Researcher: What surface of the target does this antibody Fv cover? The target is hydroxymethylpyrimidine/phosphomethylpyrimidine kinase from Bacillota.

Target: MKTVLSIAGTDPSGGAGIQADLKAMTMNGVFAMSAVTALVVQNTTGVKEIIEMTPAFLGAQIDAVFEDIPPDAVKIGMVASCRLIKKIAERLRIYQAKTLW

Starting Fv: VH: EVQLQESGPSLVKPSQTLSLTCSVTGDLVSSGRRSWIRKFPGNKLEYMGYIYPLARTGYHPSLKSRISITRDTSKNQYYLQLNSVTTEDTATYYCARGGLDYWGQGTSVTVSS VL: DIVLTQSPATLSVTPGDSVSLSCRASQSIYEGLHWYQQKSHESPRLLIKYASERLSGIPSRFSGSGSGTDFTLSINSVETEDFGMYFCQQAGNRLTTFGGGTKLEIK

Modeller: It covers two helices and the adjoining loops and strands. One helix presents acidic D63, E67 and D68, then leads into a loop with I69, P70 and D72. The other presents R91, R93, I94 and Y95. The heavy chain (HC) sits mainly over D68 and the loop, and the light chain (LC) spans the helices.

Antibody residues carry HC or LC and are numbered sequentially along each chain; unprefixed residues are the target's. All structures and binding outcomes here are computed rather than measured.

Researcher: If LC Y30->K were made, would binding suffer?

Modeller: Yes, predicted binding is far worse than for the starting design, our baseline. LC Y30, in CDR-L1, rests against R93, and the mutant cannot be placed reliably on the target. Lysine probably fails because it trades a flat ring for a positive charge beside an arginine.

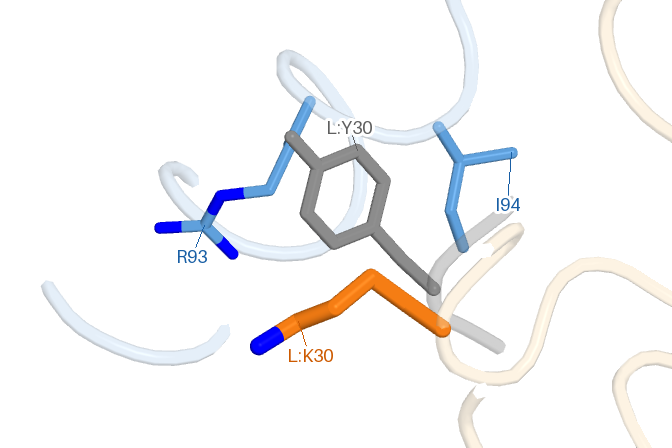
LC Y30->K beside R93 and I94, with the old side chain gray, the new one orange and target residues blue. Throughout, dashed lines are the polar contacts of just the one model drawn; only those that persist from model to model count as bonds in the text.

Researcher: Say whether HC G99->Y raises binding.

Modeller: It doesn't; predicted binding is flat. This CDR-H3 glycine only grazes E67, whereas tyrosine lies against it. HC R33 gains a backbone hydrogen bond with E67 and LC N93 meets Y95, but LC K49 loses its salt bridge to E67 and LC Y50 its packing against Y95. The changes seem to cancel, and the baseline stays.

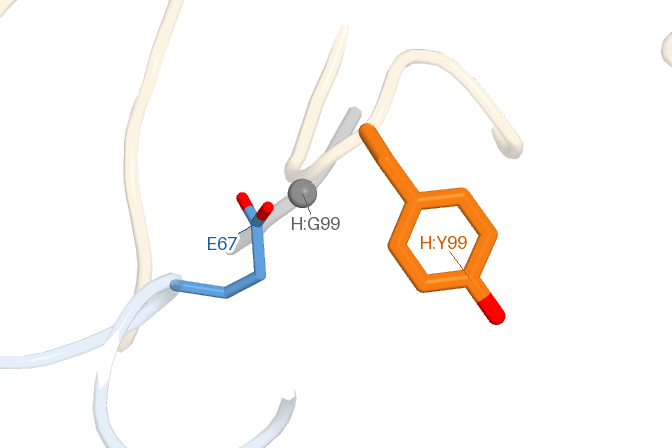
HC G99->Y beside E67.

Researcher: Is HC R33->K something I'd regret ordering, binding-wise?

Modeller: Probably; predicted binding gets worse. HC R33, in CDR-H1, hydrogen-bonds to D68 through its backbone. Lysine could keep both that bond and the charge, yet the mutant has no dependable bound arrangement. The contact doesn't explain this, though arginine's broader tip may suit the acidic patch better.

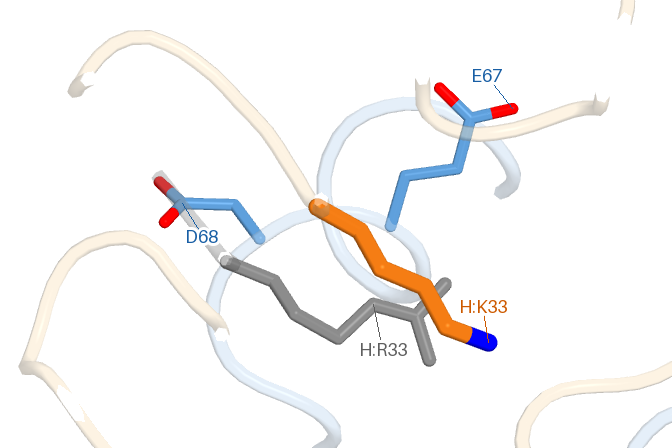
HC R33->K beside E67 and D68.

Researcher: Would binding suffer with HC R33->H + HC G99->H?

Modeller: Yes, it is predicted to suffer. The original residues meet D68 and E67 respectively, and with two histidines the binding geometry becomes uncertain. Histidine is mostly neutral, so losing a positive charge near these acids may matter, but neither edit can be blamed alone.

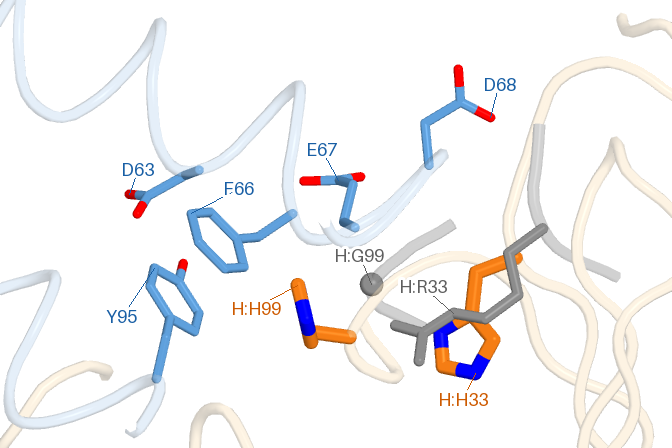
HC R33->H + HC G99->H with D63, F66, E67, D68 and Y95.

Researcher: Tell me whether HC L54->E + LC G92->Q raises binding.

Modeller: It doesn't; it lowers predicted binding sharply. HC L54, in CDR-H2, leans on F31, while LC G92, in CDR-L3, brushes I94 and Y95. No trustworthy complex emerges for the mutant. A charge against a hydrophobic ring could be responsible, as could crowding where glycine sat, or both.

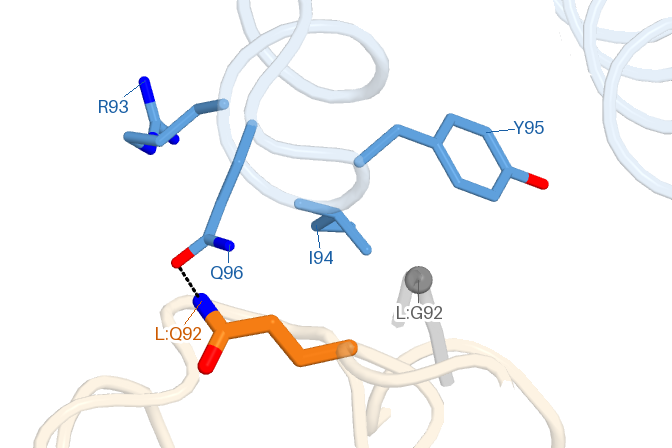
LC G92->Q with R93, I94, Y95 and Q96.

Researcher: Would I regret ordering HC R56->K?

Modeller: Not really; predicted binding is about the same. This CDR-H2 arginine forms a salt bridge with D72 and a hydrogen bond to the backbone of M1. Lysine makes no lasting contact, so those interactions appear to add little in this baseline, which keeps its arginine.

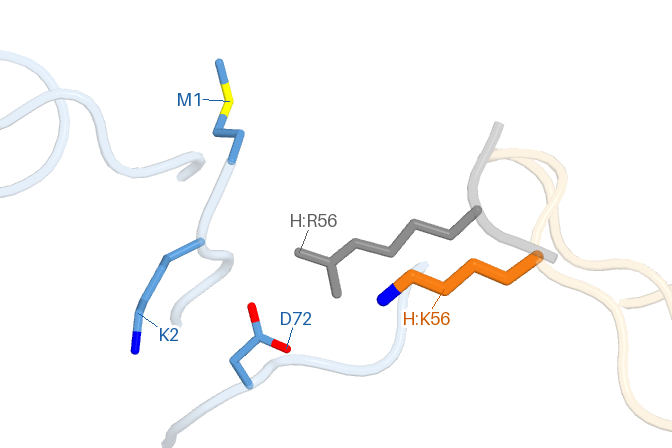
HC R56->K with M1, K2 and D72.

Researcher: If HC G99->R were made, would binding suffer?

Modeller: No, it is expected to hold steady. Arginine turns a faint contact with E67 into a salt bridge, and HC L54 gains contact with I69. However, LC K49 loses its own bridge to E67, and LC Y50 its packing against Y95. E67 seems simply to swap partners, so glycine stays.

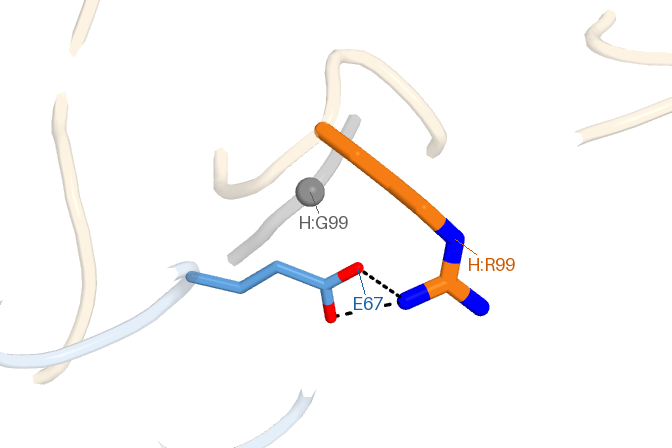
HC G99->R beside E67.

Researcher: Say whether HC D101->A raises binding.

Modeller: It does in the prediction, and this mutant becomes the baseline. Neither residue at this CDR-H3 position has a persistent contact with the target, so contacts don't explain the gain. Removing a negative charge might ease the approach to an acidic surface, or alter how the loop sits.

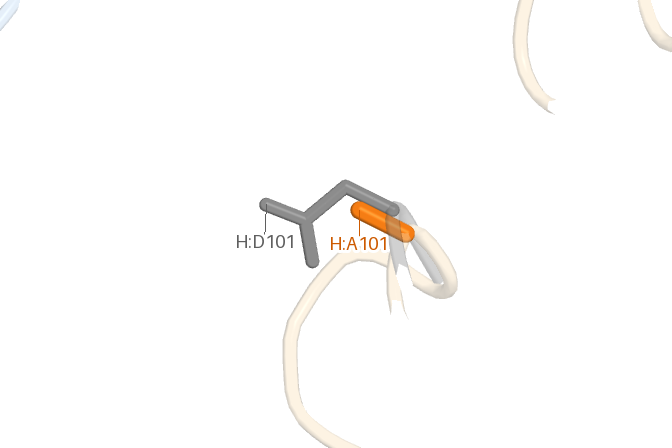
HC D101->A, with no target residue near enough to draw.

Researcher: Is LC G32->L an edit I'd regret ordering?

Modeller: Probably; predicted binding gets much worse. This CDR-L1 glycine lies just within reach of I94, and the leucine mutant finds no convincing fit. There may be no room for a branched side chain, or the loop may need glycine's backbone freedom.

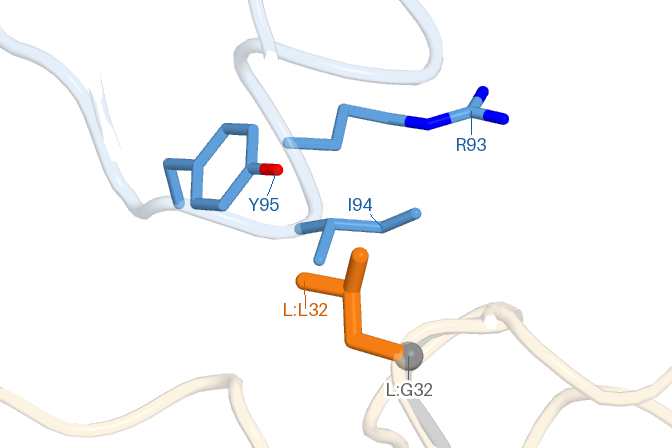
LC G32->L laid onto the earlier design's pose, with R93, I94 and Y95.

Researcher: Would LC I29->M hurt binding?

Modeller: No, modelled binding holds steady. Both residues at this CDR-L1 position only skim I94, although neighbouring LC Y30 loses its packing there in the mutant. One hydrophobic side chain seems able to stand in for the other. The baseline is unchanged.

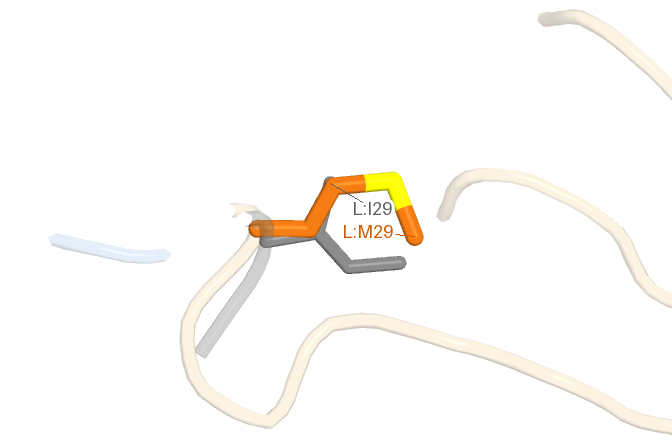
LC I29->M, with no target residue near enough to draw.

Researcher: Does LC Y50->K raise binding?

Modeller: It doesn't; computed binding is flat. In the baseline, this CDR-L2 tyrosine lies against D63, I94 and Y95 and hydrogen-bonds to Y95. Lysine instead forms a salt bridge with D63 while pressing close to positively charged R91. At D68, HC R33 gains a backbone hydrogen bond and HC P53 loses its packing. The gains plausibly offset the repulsion and lost contacts, and tyrosine stays.

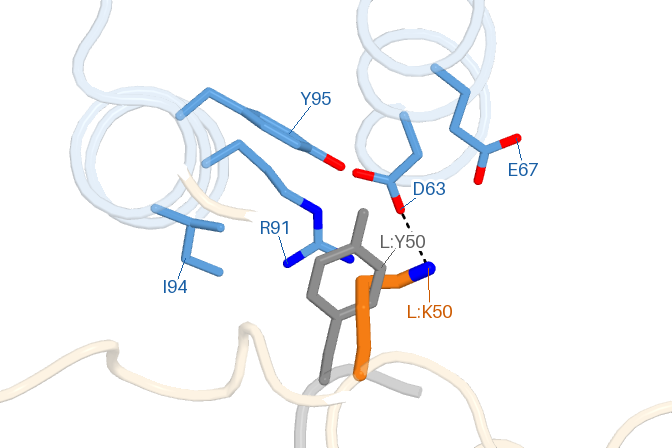
LC Y50->K with D63, E67, R91, I94 and Y95.

Researcher: Binding-wise, would I regret HC Y52->D?

Modeller: No, it greatly improves predicted binding and joins the baseline. The CDR-H2 tyrosine rests on P70, whereas aspartate only brushes D68, I69 and P70. The new contacts arise nearby: HC R33 settles against D68, and HC R56 hydrogen-bonds to T3 and the backbone of P70. A smaller residue may let these arginines seat better, and its charge may help orient them.

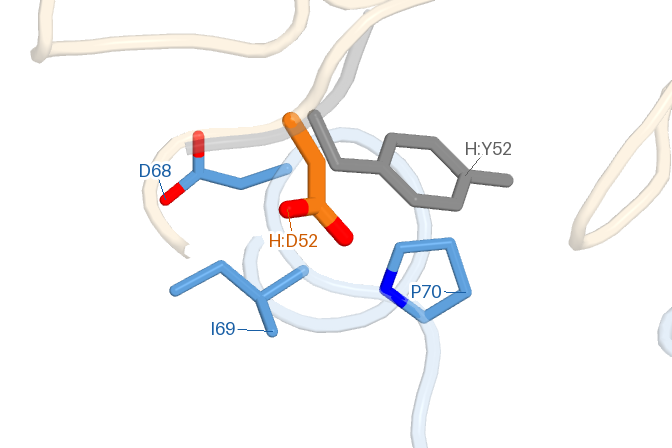
HC Y52->D with D68, I69 and P70.

Researcher: If LC Y30->F were made, would binding suffer?

Modeller: No, it is predicted to hold steady. Both rings lie against R93 and I94. Given the large loss with lysine, this suggests that the aromatic ring matters and the hydroxyl is dispensable. The baseline keeps tyrosine.

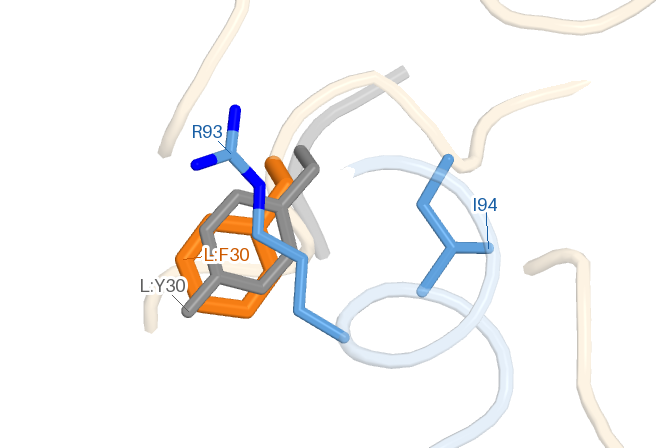
LC Y30->F beside R93 and I94.

Researcher: Say whether HC R33->Y + LC Y30->Q raises binding.

Modeller: It doesn't; predicted binding falls steeply. HC Y33 contacts D68 and P70 but lacks the arginine's backbone hydrogen bond to D68. LC Q30 keeps R93 and loses I94. The result fits a preference for arginine at the first site and a ring at the second, though their shares of the loss can't be separated.

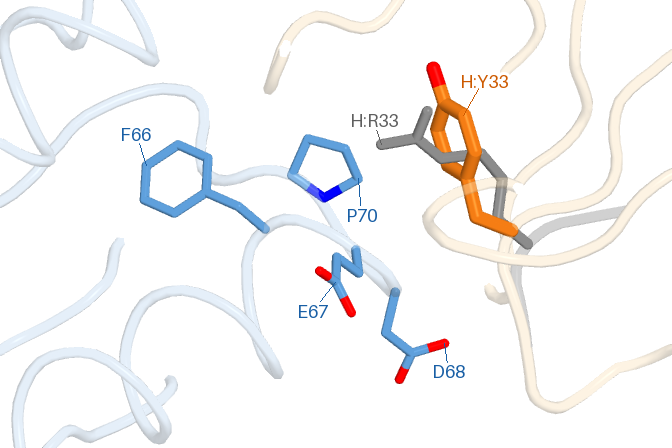
HC R33->Y with F66, E67, D68 and P70.

Researcher: Is LC S52->K + LC N93->P something I'd regret ordering?

Modeller: No, it improves predicted binding, and both edits enter the baseline. In CDR-L2, neither LC S52 nor the lysine holds a contact with the target. In CDR-L3, LC N93 has none either, while proline lightly meets I94 and Q96. Proline might stiffen the loop and lysine might improve the charge balance, but neither can be credited alone.

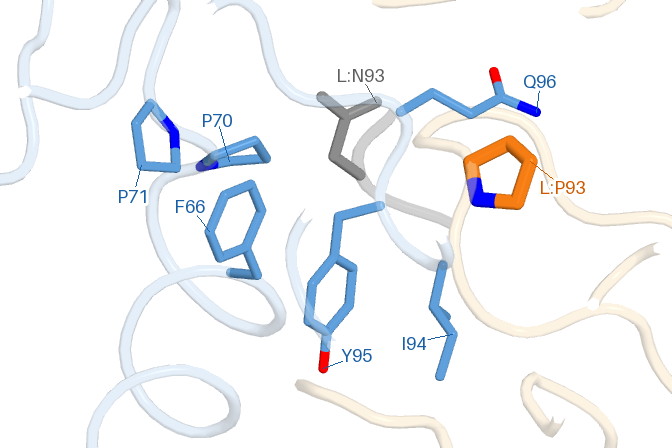
LC N93->P with F66, P70, P71, I94, Y95 and Q96.

Researcher: Would binding suffer with LC P93->V?

Modeller: Yes, it is predicted to weaken, so proline stays. Valine makes the same glancing contacts with I94 and Q96, but LC Y50 loses a hydrogen bond to D63. This suggests that proline acts through backbone shape, helping to position the rest of the light chain.

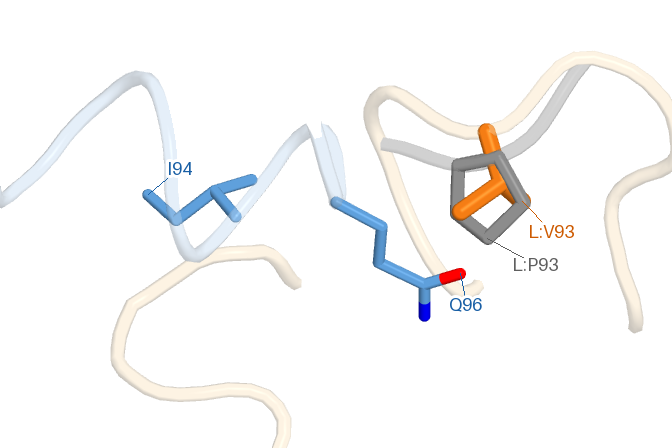
LC P93->V beside I94 and Q96.

Researcher: Which design comes out best overall?

Modeller: The one carrying HC Y52->D + HC D101->A + LC S52->K + LC N93->P. Its predicted binding is far better than the starting design's, and its interface is modelled with confidence.

Final Fv: VH: EVQLQESGPSLVKPSQTLSLTCSVTGDLVSSGRRSWIRKFPGNKLEYMGYIDPLARTGYHPSLKSRISITRDTSKNQYYLQLNSVTTEDTATYYCARGGLAYWGQGTSVTVSS VL: DIVLTQSPATLSVTPGDSVSLSCRASQSIYEGLHWYQQKSHESPRLLIKYAKERLSGIPSRFSGSGSGTDFTLSINSVETEDFGMYFCQQAGPRLTTFGGGTKLEIK

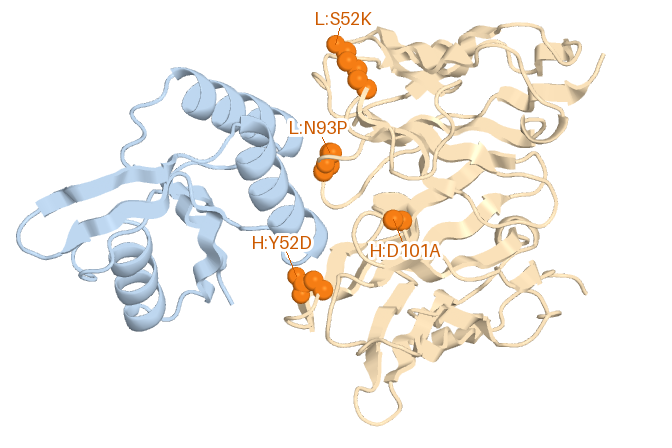
The whole final complex, with the target pale blue, the binder pale orange and side chains that differ from the start as orange spheres.

Researcher: What does this target want from a binder?

Modeller: The predictions favor a close fit from D68 to D72. HC G32, HC R33 and HC P53 gather around D68, with arginine preferred at HC 33 even over lysine. Hydrophobic HC L54 covers F31 and I69. HC R56 and LC R94 both bridge to D72 and hydrogen-bond to the backbone of P70, although lysine is tolerated at HC 56 in the starting design. At HC 52, small, acidic aspartate does much better than tyrosine.

Across the helices, they favor an aromatic ring at LC 30 against R93. LC E53 pairs with R91, and LC Y50 spans D63, R91, I94 and Y95, at a position that also accepts lysine. Away from the main contacts, they prefer alanine to aspartate at HC 101, and proline to valine at LC 93.

They argue against lysine at LC 30 and bulk at LC 32, and against combining an acid at HC 54 with glutamine at LC 92. Reaching for E67 from HC 99 brings no predicted gain, apparently because the new contact displaces existing ones.